# Reading an antibody interface with a DUF4160 protein

The starting design is an antibody Fv set against a helical stretch of its target, a DUF4160 domain-containing protein from Flavobacteriaceae. All structures and outcomes here are model predictions, not experimental results.

Target: MPTLLKKNGFRYFFYSNEHLPKHIHVEGKGGEAKIELDSLTLINAFNLKKKDLTVIIKTVTNQRFFFIRKWDEFYSI

Starting design: VH: QVQLQQPGAELVKPGASVKLSCKASGYTFTDDLMHWVKQRPGRGLEWIGRINPGNGIIKYNEKFKSKATLTVDKPSSTAYMQLSSLTSEDSAVYYCARPASYENFYFHYWGQGTTLTVSS VL: QAVVTQESALTTSPGETVTLTCRSSTGAVGSNYDPNWVQEKPDHLFTGLIGGNNERMPGVPARFSGSLIGDKAALTITGAQTEDEAIYFCALYHNALDVFGGGTKLTVL

Structure prediction before any mutation:
């Protein structure tokens, strides 16, 4: 379960077993989110303030290709 | 001081195989990927593939999938690339390259290259 | 597989600003590819310059910057120096593959 990034009180990580589509898990401040990497679609979110979700989406957008590359490396496409 | 040490030259005959080495030092070998790159004069660079020494996962450029075999030896911190059924088209300089430890720096450290000459 | 195209050669002078470009045959770079830039000096001395998200690698002079211009990746040298004479390669990442361009020979006269 690699943590790829920690920023603004959130960690961005993969679980050990994941299925397509490529996505990133986010956890912090008592909440969580899951974002699809190709479309940047928010798959779900729980217990996050609107302002925090905005920061999360901006971070994932800025690091999209980094997370995609790490997905490819971790899950051996 | 990350260093990737490659032999300077190899001379081989057509039809043979060769195993090119890349000895890593200055970091934990299993922590980062190793890329292999081919350079011919006037032809730019061609990415051959990458290997993760930590888990053994490999990705090949499809063009090289039947030509190259990537392996590692963890105890000696050495990456290898075997090239099979050699022809004159395989004469080139071959580099190993490694990313920086963090973020998006995928070709940061380079070996000096091995010049492979395939000649009768 | 994508073909990555760069200018074969460019000439500039010390103090000038020069921009090198990198195009993919299969789509706009900013939408589909993560560009990286490397420099080759004699003899086979490679140095990484710009990583993904146009991030300058540590130790690389501030005159080097990466950007997207239209559907291409771009490397700009603001105030070129004679030591910047080199071959510059871009690499584009897509679908778990890296694809290098043919390289741009930059001459600084």

Numbering runs sequentially along each chain, not by an antibody scheme. Binder residues carry VH or VL; the rest are the target's.

R69 lies against VH Y106 and VL Y93 and forms salt bridges with VL D34 and VL D98. D72 takes a hydrogen bond from VL Y93 and touches VL A96. Around them, VL D34 meets F65, VH N104 meets F66, VH L33 meets E73, VH I57 meets S76, and VL N53 hydrogen-bonds to the N62 backbone.

## Round 1

Q: What happens with VH Y106->L, VL A96->P and VL D98->E, in the two CDR3 loops?

A: The calculation disfavors the trio. The original residues engage R69 and D72, and the variant cannot be placed reliably. Losing a ring, constraining the backbone or lengthening an acid could each disturb that fit.

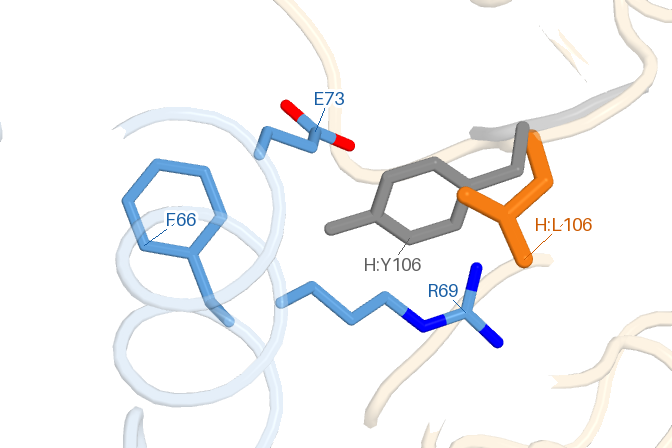
VH Y106->L is overlaid on the earlier pose near F66, R69 and E73, with the old side chain gray, the new orange and target residues blue. These views use one predicted model apiece and draw its polar contacts as dashes; a bond that most other predictions lack is treated as absent in the text.

## Round 2

Q: Does VH E103->A, in CDR-H3, matter?

A: The calculation is essentially indifferent. Either side chain only grazes F66, so the acid seems to contribute little. VL Y93 gains packing with D72, but the start remains the running best.

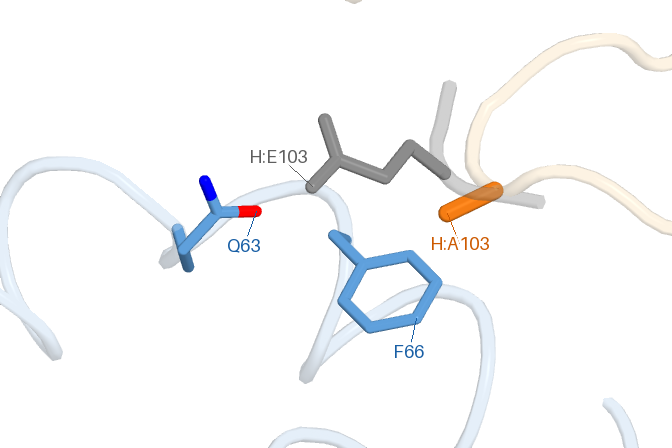
VH E103->A is shown with Q63 and F66.

## Round 3

Q: How do VH I57->W, VH N104->T and VL D34->Y fare together?

A: They come out about level and are not kept. The pose shifts: VH W57 moves from S76 to E73, and VH T104 leaves F66 to brush F65. VL Y34 gives up the R69 salt bridge, hydrogen-bonds to R64 and rests against F65 and I68. VH N52 picks up E73, while VH L33 and VH Y106 lose their partners. Gains and losses apparently cancel.

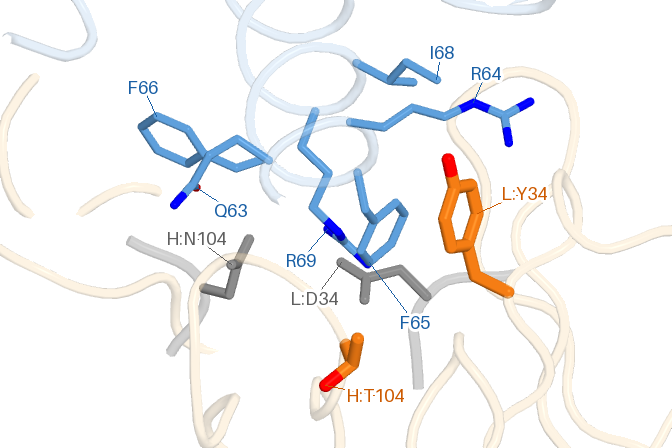
VL D34->Y and VH N104->T are shown with Q63, R64, F65, F66, I68 and R69.

## Round 4

Q: What about VL N36->R, in CDR-L1?

A: It is disfavored. The asparagine sits at the fringe of R69, and with arginine the model finds no dependable pose. A long positive side chain beside another plausibly brings repulsion and crowding.

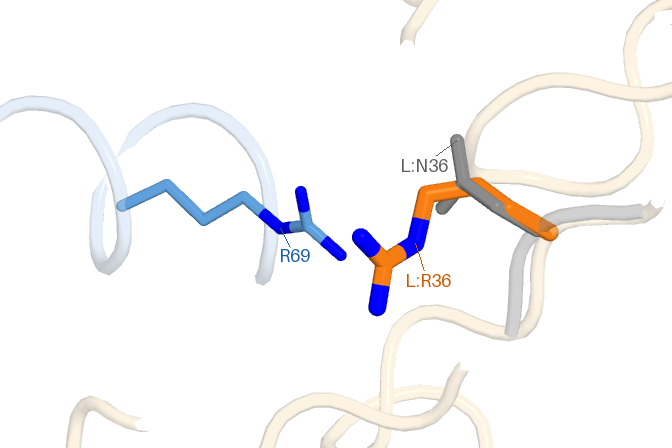
VL N36->R is overlaid on the earlier pose beside R69.

## Round 5

Q: What does VH R50->Y do in CDR-H2?

A: The calculation disfavors it. The arginine only skims D72 and E73, yet replacing it leaves the pose uncertain. Its positive charge may complement those acids even without close contact.

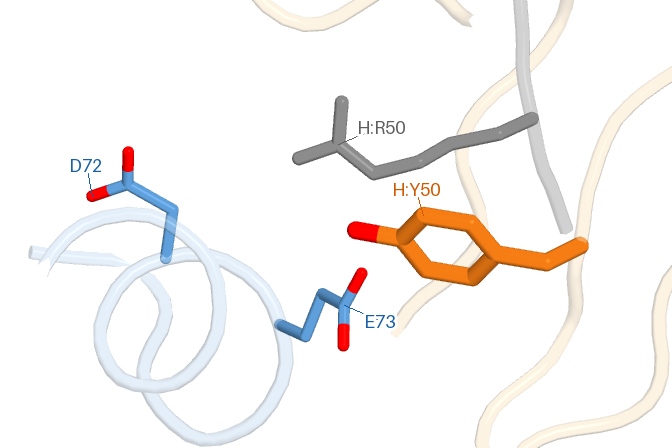
VH R50->Y is shown with D72 and E73.

## Round 6

Q: What follows from VH I57->G, VL G30->S and VL A96->M?

A: This set is strongly disfavored, and no reliable complex emerges. Glycine removes the side chain that meets S76, while the other substitutions add bulk near F65 and D72. Their effects cannot be separated.

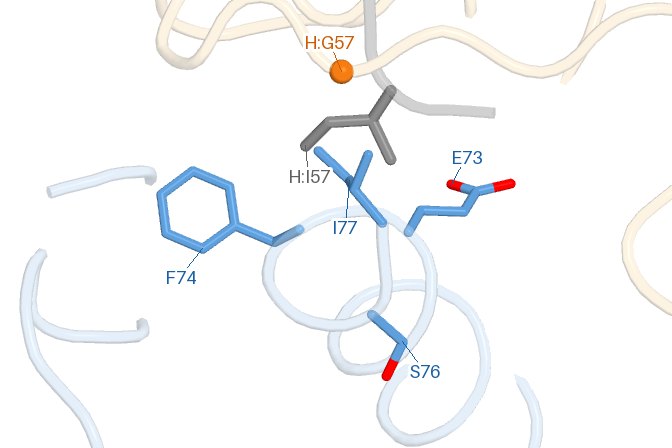
VH I57->G is shown with E73, F74, S76 and I77.

## Round 7

Q: How is VL Y93->E, in CDR-L3, received?

A: The calculation disfavors it heavily. Tyrosine offers R69 a ring and D72 a hydrogen bond; glutamate yields no trustworthy pose. An acid might seem suited to R69, but it removes the ring and probably repels D72.

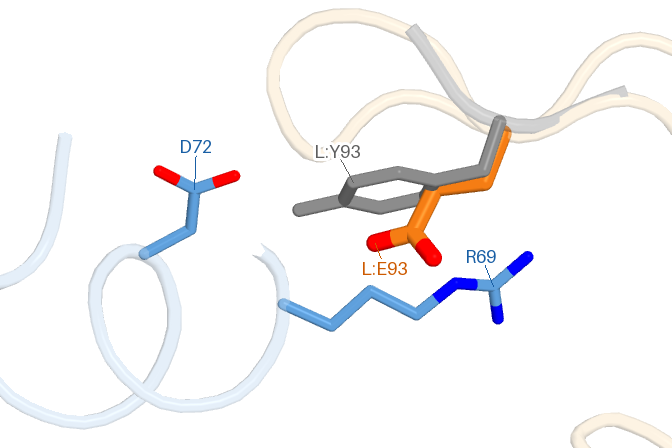
VL Y93->E is overlaid on the earlier pose with R69 and D72.

## Round 8

Q: Where do VH Y106->F, VL S31->D and VL Y93->F lead?

A: To a disfavored design, with no settled pose. Both rings beside R69 lose their hydroxyls, including the one able to hydrogen-bond to D72, and an acid appears near R64 and F65. That hydrogen bond is a reasonable suspect, though nothing isolates it.

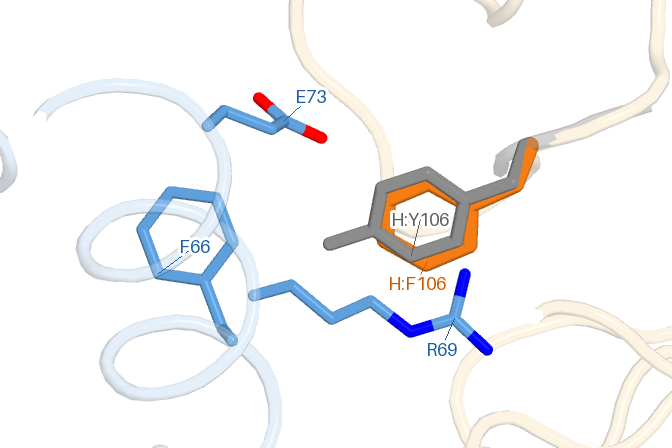
VH Y106->F is overlaid on the earlier pose with F66, R69 and E73.

## Round 9

Q: What comes of VH L33->V, VH F105->T and VL N32->K?

A: The calculation strongly favors them, and all three enter the new running best. Their own contacts hardly change: VH V33 still meets E73, VH T105 has no lasting partner, and VL K32 still grazes F65.

Elsewhere, VH D32 gains a salt bridge with K70 and VH R50 settles against E73. Smaller VH side chains may let the loops seat differently, but no single substitution can take the credit.

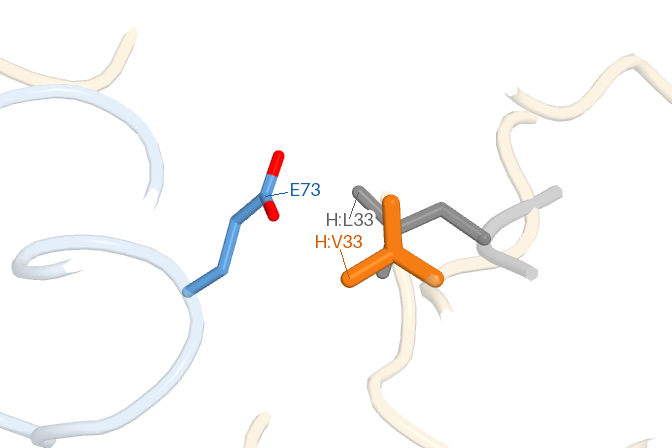
VH L33->V is shown beside E73.

## Round 10

Q: How do VL D34->L, VL N53->Q and VL E55->T compare with that design?

A: They are strongly disfavored. VL L34 keeps the F65 contact, but CDR-L2 lets go: VL Q53 loses a light touch on N62 and Q63, and VL T55 loses the hydrogen bond to Q63. Those losses, or removing two acids, could be responsible.

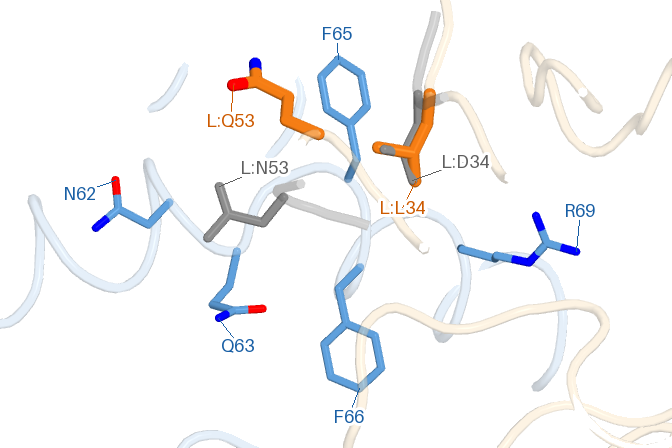
VL D34->L and VL N53->Q are shown with N62, Q63, F65, F66 and R69.

## Round 11

Q: What is the effect of VL Y33->H, in CDR-L1?

A: Histidine is disfavored by the calculation. Tyrosine's faint contact with F65 disappears, and VL K32 takes over from VL D34 against that ring. The larger aromatic may help hold the loop in position.

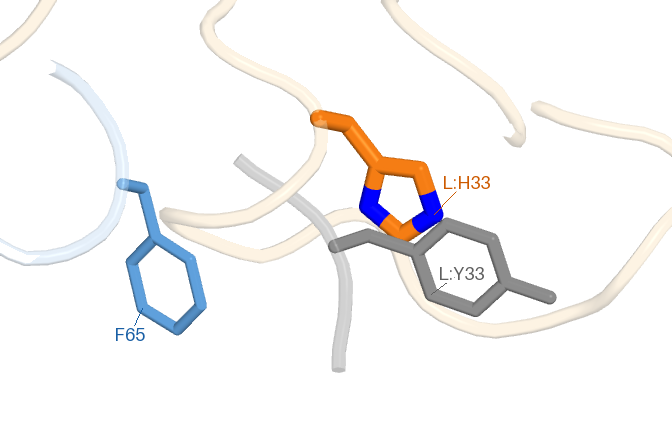
VL Y33->H is shown beside F65.

## Round 12

Q: What about VH D32->W, VL N53->T and VL Y93->Q?

A: The calculation goes strongly against them and cannot place the Fv with confidence. Tryptophan removes an acid from near E73 but forfeits the K70 salt bridge, and threonine alters the edge by N62 and Q63. Glutamine removes the ring serving R69 and D72, a concern given round 7, though blame may be shared.

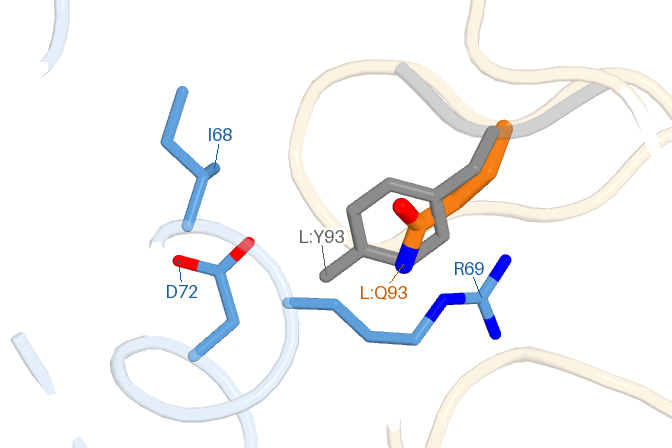
VL Y93->Q is overlaid on the earlier pose with I68, R69 and D72.

## Round 13

Q: What does VL D34->S do on its own?

A: It is disfavored. Serine touches F65 just as aspartate does, so the contacts leave this unexplained. Negative charge near R69 may help, although the running best shows no steady salt bridge here.

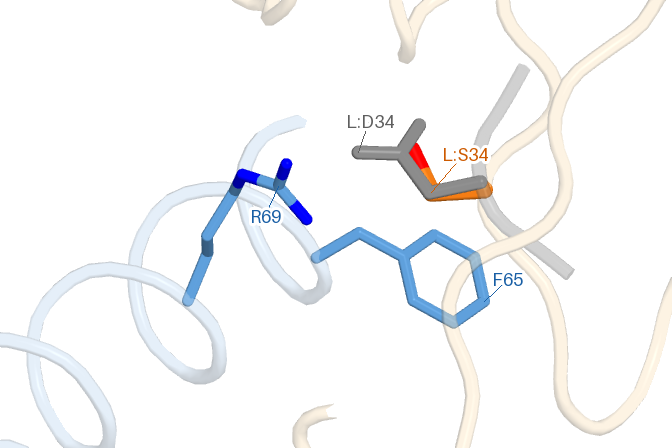
VL D34->S is shown with F65 and R69.

## Round 14

Q: How do VH V33->K, VH N104->L and VL A96->K fare?

A: The calculation strongly disfavors them, leaving the pose unresolved. The lysines replace small residues against E73 and D72; their charge looks suitable, but they may not fit. Leucine also cannot keep the hydrogen bond that VH N104, beside F66, makes to Q63.

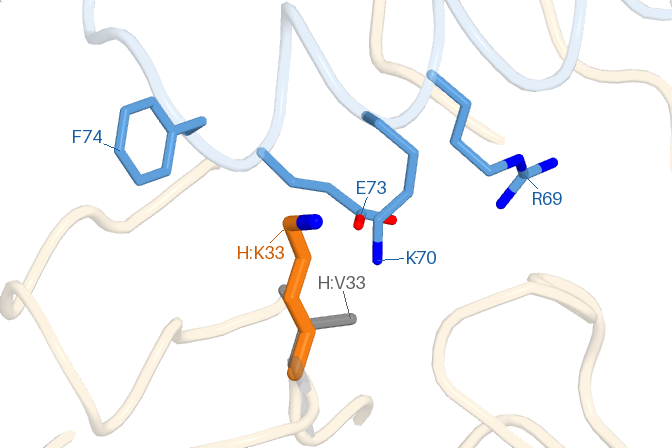
VH V33->K is overlaid on the earlier pose with R69, K70, E73 and F74.

## Round 15

Q: And VL D34->P?

A: Proline is disfavored, although the F65 contact survives. As with serine, the missing charge may be the cost. Round 3 suggests that other contacts can offset it in a shifted pose.

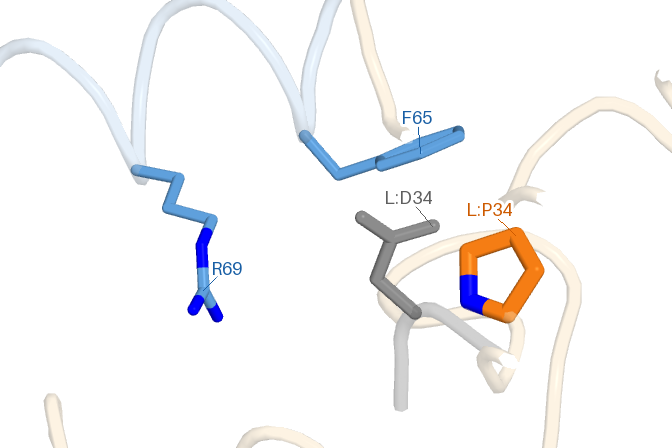
VL D34->P is shown with F65 and R69.

## Round 16

Q: What happens with VH Y102->F, in CDR-H3?

A: It is strongly favored by the calculation and joins the running best. Tyrosine has no stable contact, whereas phenylalanine nestles against L4, K70 and F74, and its backbone hydrogen-bonds to K70. Without a hydroxyl to bury, the ring can presumably enter this largely nonpolar patch.

VH T105 now lies against F66, R69 and K70. In exchange, the VH D32 salt bridge goes, as does the packing of VH R50 with E73 and of VH N104 with F66.

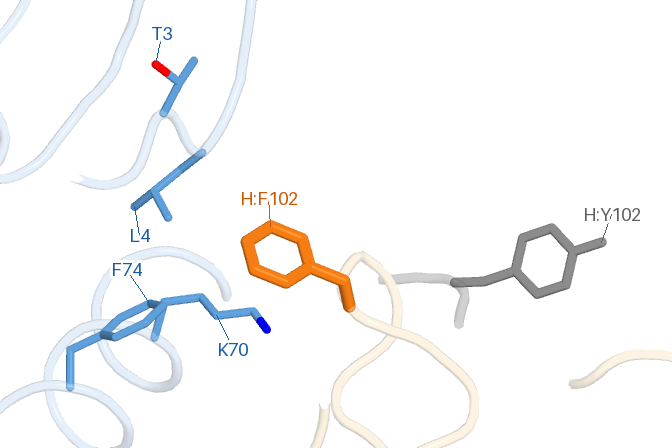
VH Y102->F is shown with T3, L4, K70 and F74, the old binder overlaid on the new pose.

## Round 17

Q: What results from VH T105->Q, VL S31->W and VL A96->Y?

A: A strongly disfavored design. The pose shifts, and VH Q105 loses threonine's contacts. VL W31 trades a backbone hydrogen bond with R64 for contact with F65, and VL Y96 reaches S76 as well as D72. VH D32 regains K70, but VH F102 loses it and VH I57 leaves S76. The added bulk may unseat CDR-H3.

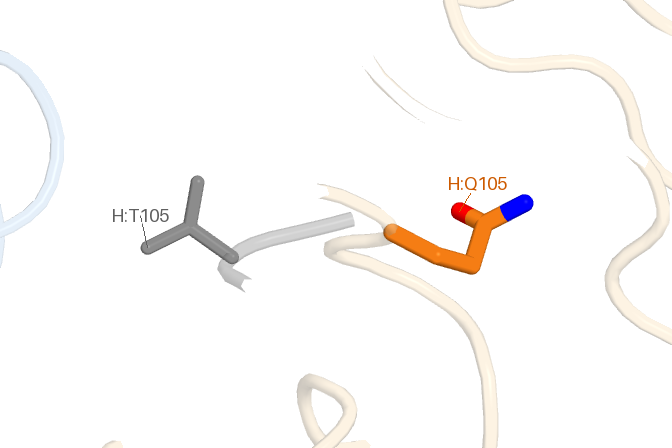
VH T105->Q is shown with the old binder overlaid on the new pose and no target residue close enough to draw.

## Round 18

Q: What does VH T105->V do alone?

A: The calculation strongly disfavors it. Though similar in shape, valine fails to hold F66, R69 and K70. VH F102 loses K70 and VL S31 loses R64, while VL D98 gains a salt bridge with R69. Since glutamine also loses contact, this position seems to need both compactness and a hydroxyl, perhaps to shape the loop.

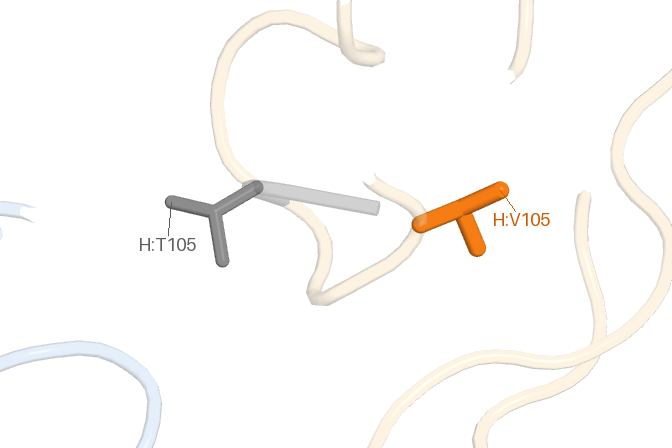
VH T105->V is shown with the old binder overlaid on the new pose and no target residue within drawing range.

## The final design and what the target wants

The best design comes from round 16 and carries VH L33->V, VH Y102->F, VH F105->T and VL N32->K. The calculation strongly favors it over the start and is confident of its interface.

Final design: VH: QVQLQQPGAELVKPGASVKLSCKASGYTFTDDVMHWVKQRPGRGLEWIGRINPGNGIIKYNEKFKSKATLTVDKPSSTAYMQLSSLTSEDSAVYYCARPASFENTYFHYWGQGTTLTVSS VL: QAVVTQESALTTSPGETVTLTCRSSTGAVGSKYDPNWVQEKPDHLFTGLIGGNNERMPGVPARFSGSLIGDKAALTITGAQTEDEAIYFCALYHNALDVFGGGTKLTVL

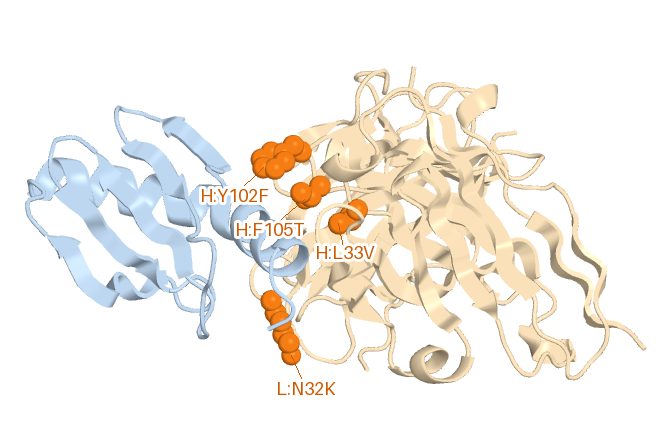
The whole final complex shows the target in pale blue, the binder in pale orange and the side chains changed from the start as orange spheres.

The predictions favor a nonpolar ring at VH 102 against L4, K70 and F74, with threonine at VH 105 against F66, R69 and K70. They favor tyrosine at VL 93, serving both R69 and D72, and aspartate at VL 34, which touches F65 and forms a salt bridge with R69 in the final pose. Arginine at VH 50 and tyrosine at VL 33 are also preferred to the replacements tried.

Less directly tested are VH Y106 against R69, compact residues at VH 33 and VL 96, and VH I57 against Y75 and S76. VH N52, VH N55 and VL N53 add hydrogen bonds to the target's backbone.

The predictions argue against an acid at VL 93, arginine at VL 36, a hydroxyl on the VH 102 ring, valine at VH 105, and removing the VL 34 charge without compensating contacts.